The target is a MurR/RpiR family transcriptional regulator from Rhizobium: MTEAHAELTGRMLDADFWMRVRCRHDGCFAPLAKLAAEHPDVFAFESGLQIAKRCQTSQTTVVRFAHHLGFEGFSQMKRAFRLALRSRIRAIN

The starting binder is a nanobody, numbered sequentially along its chain: QVKLEESGGGSVQAGGSLRLSCAASGHIFVLADMGWFRQVPGKEREGVARIELLYDKTWYADSVRDRFTISQDNAKNTVYLQMNSLKLEDTAIYYCTLKEFRLGLLSSAREVWGQGTQVTVSS

Backbone model:
Amino acid sequence: MTEAHAELTGRMLDADFWMRVRCRHDGCFAPLAKLAAEHPDVFAFESGLQIAKRCQTSQTTVVRFAHHLGFEGFSQMKRAFRLALRSRIRAIN
Amino acid sequence: QVKLEESGGGSVQAGGSLRLSCAASGHIFVLADMGWFRQVPGKEREGVARIELLYDKTWYADSVRDRFTISQDNAKNTVYLQMNSLKLEDTAIYYCTLKEFRLGLLSSAREVWGQGTQVTVSS
Repeated sequence: MTEAHAELTGRMLDADFWMRVRCRHDGCFAPLAKLAAEHPDVFAFESGLQIAKRCQTSQTTVVRFAHHLGFEGFSQMKRAFRLALRSRIRAIN
Repeated sequence: QVKLEESGGGSVQAGGSLRLSCAASGHIFVLADMGWFRQVPGKEREGVARIELLYDKTWYADSVRDRFTISQDNAKNTVYLQMNSLKLEDTAIYYCTLKEFRLGLLSSAREVWGQGTQVTVSS
């Protein structure tokens, strides 16, 4: 990982990364990792409450998920997803 | 705050084996590397082995390759260093290390060191 440092946009949209996160966590983070793998747009555009409802968990757990990924909180995580999606659209076009 | 709890050090005769353990307590980032450095008094610290926790990817110093094996237990946030065919030159203080990386943004790595455990190999 030291050579494969987290890239600004690549990991956020990498389904293999999220599946590894899901498999590493059997608890409350697994549904969040699954959702990130399948629907990163949900993380980019929906509120922490909406994400929590989709995953049958709490907003506190969504915030803890953000901290586990290294973000300062939900808002920073959400912005990272938005940036990653914007960069992918630019690369495709 | 993350703390590292080391165990498994001690004395052994050359050719013997030891297993070091290092448990990370507290919340760690999903992108984290763990491993060991060692230091002989009067010499520079040197990297021994490292594992990327998420990807299970390992690295070994040439001097220990094929004799030492690093592995992890995800459920316990613990890594192990199996040291086989120990030599006199393996005598050192072994420090567990944790390095964490932030997802999605350019950010500094965080680094945590254990207090060290003595490994002594005698003839």

Everything said here about structures and binding comes from computational prediction, not measurement.

## Mutant 1

The swaps D33Y-style chemistry aside, D33→Y/F101→T/L105→F, in CDR1 and CDR3, are expected to hurt badly against the starting design, our initial template. Only L105 had a real hold, lying against the target's F71 and Q76; F101 grazed target L69, and D33 made no lasting contact. The mutant cannot be placed reliably, so blame cannot be assigned.

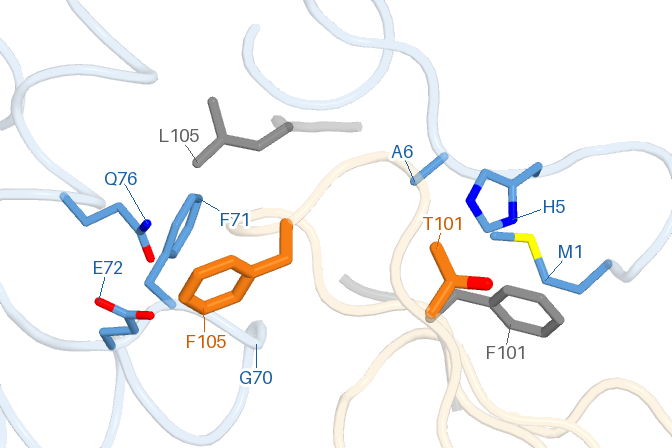
L105→F and F101→T, laid onto the earlier pose near target G70, F71 and Q76, with old side chains gray, new ones orange and target residues blue. In every panel, a dashed line is a polar contact in that particular model; a bond that most other predictions lack is treated as absent in the text.

## Mutant 2

F29→T/L31→I/E52→F is also expected to hurt greatly. In CDR1, F29 covered target G70 and L31 met target F17, while E52 in CDR2 had no stable partner. Shrinking the first and reshaping the second may weaken that packing, but there is no trustworthy pose to check.

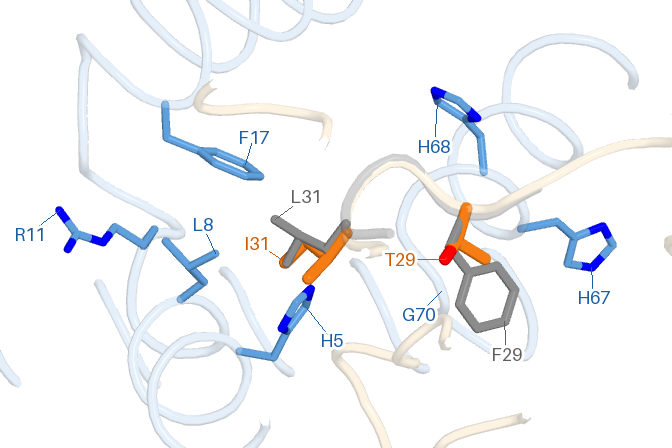
L31→I and F29→T near target F17, H68 and G70.

## Mutant 3

F29→L/G104→H is expected to help, and becomes the template. Leucine keeps the contact with target G70 and adds H68. In CDR3, where glycine only brushed target L8 and M12, histidine lies against F71 and Q76 and hydrogen-bonds to the latter.

The binder's H27 also bonds to target H68 and its L106 reaches E7, although R102 loses its bond to the G70 backbone. Either swap could supply the gain.

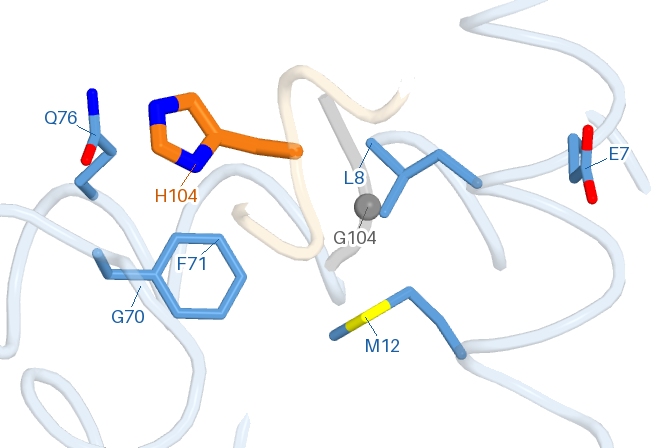
G104→H beside target F71 and Q76.

## Mutant 4

With R102→P/L103→M/H104→G, all in CDR3, the change is expected to help again, giving a new template. Proline rests on target G70 as arginine did, and may stiffen the loop. Methionine keeps the backbone bond to target L69 and the packing on R11, F17, L69 and F71, trading M12 and W18 for L8. Its flexible chain plausibly suits this largely hydrophobic patch.

The restored glycine gives up histidine's contacts but bonds backbone to backbone with target G70. Binder L105 now reaches target H5 and L8, and V30 gains F17, while L106 leaves E7. The loop seems to reseat as a whole.

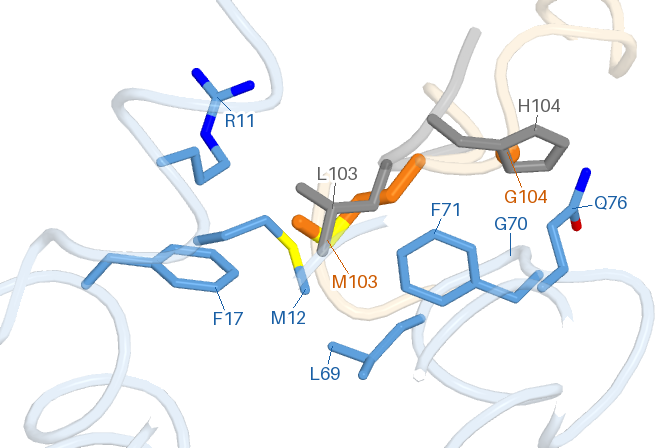
L103→M and H104→G among target F17, L69, G70 and F71.

## Mutant 5

L29→F/M103→F/L105→R is expected to hurt severely. F29 loses target H68, and R105 merely skims G70, abandoning leucine's packing on target A4, H5 and L8. A charged side chain is probably a poor substitute on that helix. F103 keeps methionine's contacts and adds target M12, so the visible losses lie at the other two positions.

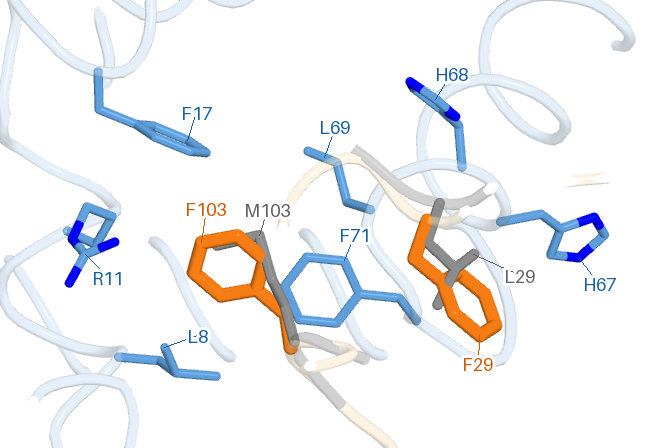
M103→F and L29→F near target L8, F17, H68 and F71.

## Mutant 6

V30→I/L31→Y/M103→R leaves the template in place, as it is expected to hurt heavily. All three original residues touched target F17, and V30 and M103 also made backbone bonds to target H68 and L69, respectively. Added bulk and a charge could disrupt this hydrophobic cluster, though no dependable pose emerges to show it.

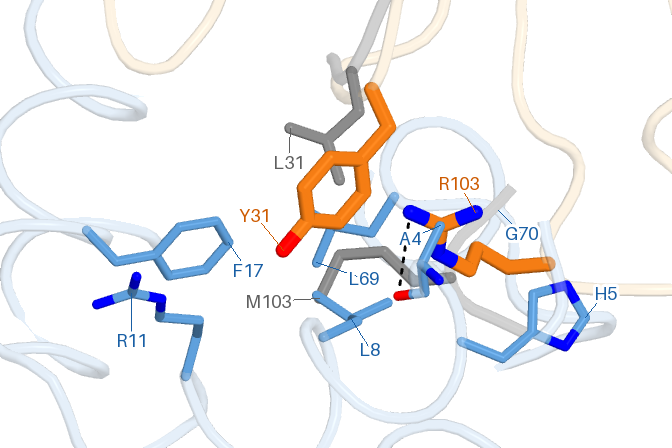
M103→R and L31→Y near target L8, R11 and F17.

## Mutant 7

For L29→Y/V30→I/Y55→V, the combination is expected to hurt a great deal. Tyrosine at 29, like phenylalanine, touches target G70 but misses H68. I30 keeps its backbone bond and target L69 but trades packing on F17, V21 and H68 for H25, suggesting a poorer fit for the larger side chain.

In CDR2, V55 still meets target R20. Binder L105 loses target H5 and L8, and new contacts from G104 to Q76 and L106 to H5 do not appear to compensate.

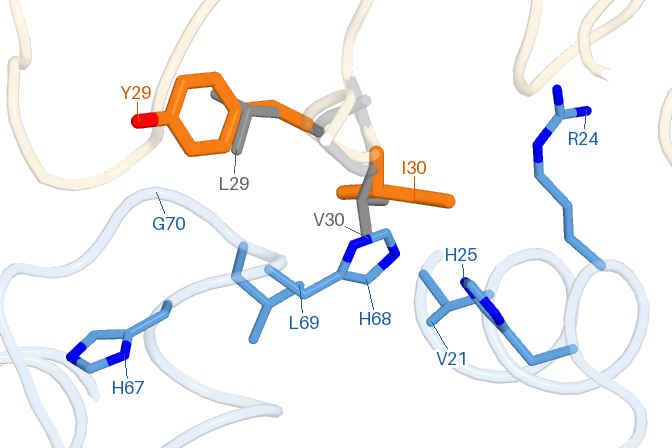
V30→I and L29→Y near target V21, H25, H68 and G70.

## Mutant 8

L29→Y/M103→F/G104→A is likewise expected to hurt substantially. F103 adds target M12, and A104 adds F71 while keeping the G70 backbone bond. Yet Y29 again misses target H68, and binder L105 slips off L8. Extra contacts at one spot may come at the expense of the fit nearby.

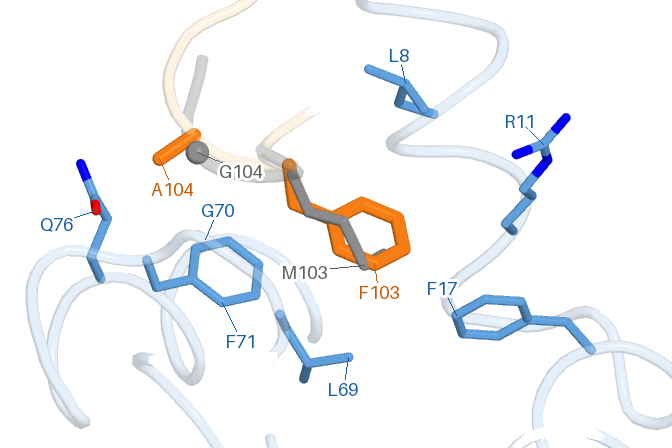
M103→F and G104→A near target F17, L69, G70 and F71.

## Mutant 9

L31→I/L53→G/L54→Q is expected to hurt sharply, and yields no credible pose. L31 lay against target R11 and F17, the L53 backbone bonded to R24, and L54 covered F17, R20 and V21. Glycine could loosen CDR2, and polar glutamine may suit the F17/V21 surface poorly.

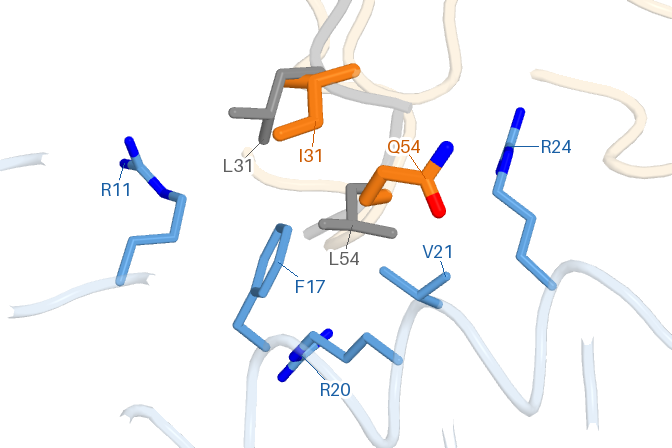
L54→Q and L31→I, laid onto the earlier pose near target F17, R20 and V21.

## Mutant 10

The pair I28→Y/L53→E is expected to hurt considerably. Both original residues made backbone bonds, I28 to target H68 and L53 to R24. Now Y28 packs against and bonds to R24, while E53 forms a salt bridge with target R20.

Attractive as that sounds, the pose shifts. Binder V30 gains a bond to R24, but L54 leaves target F17 and R20 for A4 and E7, and L31 loses R11. The new polar contacts apparently cannot repay the displaced packing.

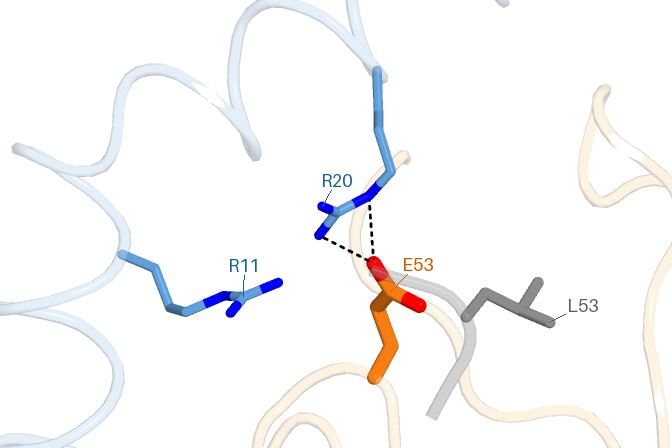
L53→E near target R11 and R20, with the old binder laid onto the new pose.

## Mutant 11

L29→F/M103→L/S107→D is expected to hurt, though less drastically. F29 again drops target H68, L103 loses R11, and CDR3 position 107 just exchanges a glancing touch on G70 for one on A4. Binder V30 loses target F17, and L105 loses H5 and L8. These losses seem to outweigh a new Y55 backbone bond to R20 and L106 packing on L8.

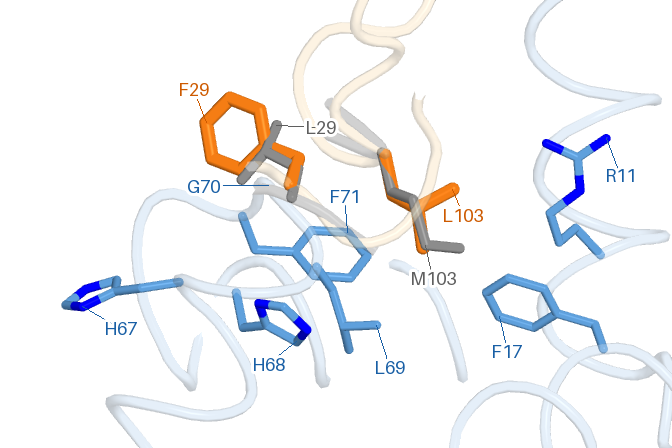
M103→L and L29→F near target R11, F17, H68 and G70.

## Mutant 12

The single swap L106→P is expected to help, and is carried forward as the template. This CDR3 leucine only grazed target E72 and Q76, and proline has no persistent contact at all. However, the neighbouring L105 gains a backbone bond to target Q76. Proline restricts the backbone, so it probably works by holding the loop in a useful shape.

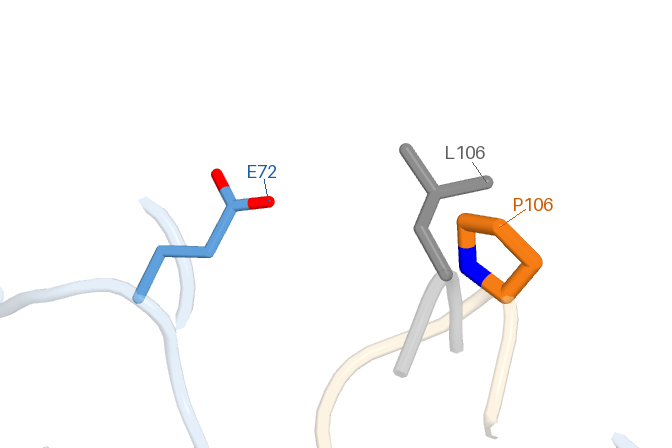
L106→P near target E72.

## Mutant 13

Together, I28→T/L54→I are expected to hurt. T28 keeps the backbone bond to target H68, and I54 keeps F17, R20 and V21 while adding R24. These contacts do not explain the setback.

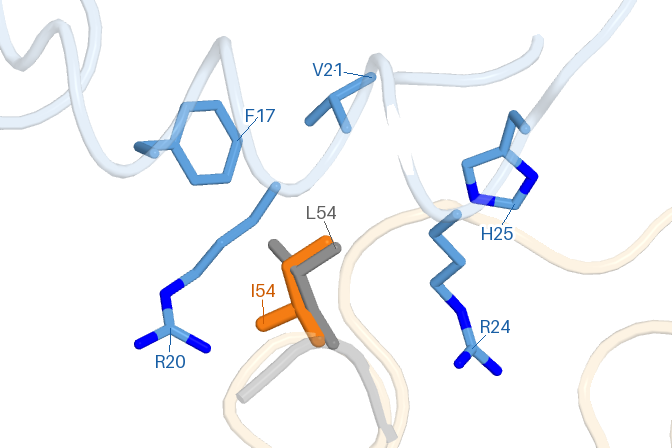
L54→I among target F17, R20, V21 and R24.

## Mutant 14

On its own, I28→T is still expected to hurt, so it may account for the previous result. The bond to target H68 survives, and the only loss is distant, between binder L105 and target A4. Isoleucine may support the shape of CDR1, but the contacts leave this unresolved.

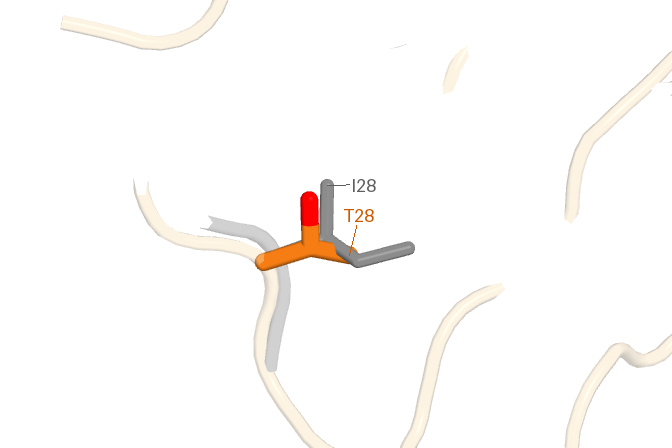
I28→T, with no target residue close enough to be drawn.

## Mutant 15

L54→Y/G104→Y is expected to hurt markedly. L54 fitted against target F17, R20 and V21, and G104 bonded to the G70 backbone. Two large rings may crowd these sites, but the mutant's placement is too uncertain to tell.

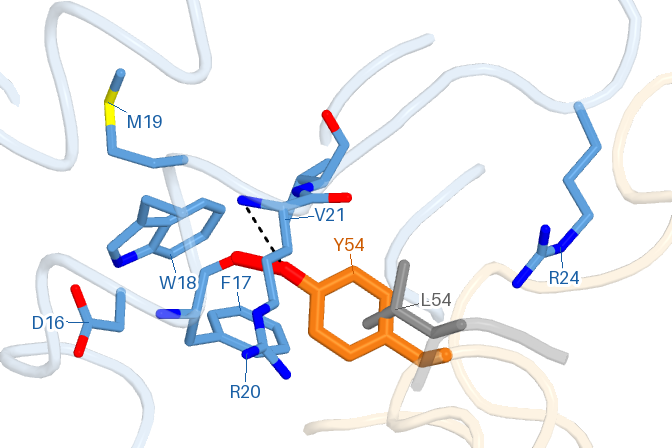
L54→Y near target F17, R20 and V21.

## Mutant 16

In CDR3, F101→L/G104→L/L105→I is expected to hurt greatly. L101 loses a marginal touch on target L69. L104 packs against target L8, F71 and Q76 but forfeits the G70 backbone bond. I105 loses all that leucine had: target A4, H5 and L8, and the bond to Q76. The new side chain at 104 may push its neighbour away.

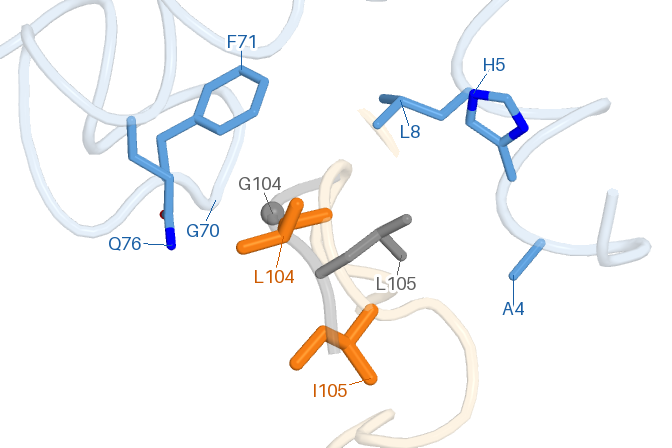
G104→L and L105→I near target A4, H5, L8, G70 and Q76.

## What the target wants

The best design is mutant 12, carrying F29→L/R102→P/L103→M/L106→P. It has a confidently modelled interface and is predicted to bind far better than the start.

Its sequence is: QVKLEESGGGSVQAGGSLRLSCAASGHILVLADMGWFRQVPGKEREGVARIELLYDKTWYADSVRDRFTISQDNAKNTVYLQMNSLKLEDTAIYYCTLKEFPMGLPSSAREVWGQGTQVTVSS

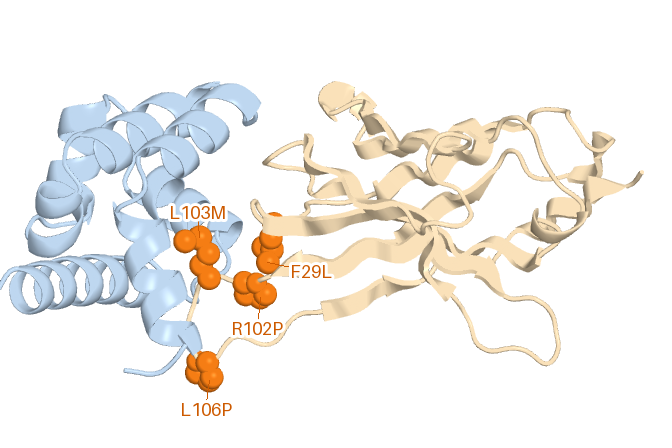
The whole final complex, with the target pale blue, the binder pale orange and the side chains that differ from the start as orange spheres.

The predictions favor a hydrophobic cluster around target F17, built from the binder's V30, L31, L54 and M103, with L29 reaching target H68 and G70, and L105 lying on A4, H5 and L8. Backbone bonds pin it down: binder I28 and V30 to target H68, M103 to L69, G104 to G70, and L105 to Q76. Target R24 takes hydrogen bonds from the binder's L53 backbone and the polar framework residues Q72 and N74, while binder Y55 covers target R20.

They also favor isoleucine over threonine at 28, and a CDR3 with glycine at 104 and prolines at 102 and 106. They lean against aromatics at 29, charge at 103 or 105, extra bulk at 30 or 54, and salt bridges gained by moving the pose. Only the swaps to P106 and T28 were tested alone, so the other preferences are inferred from combinations.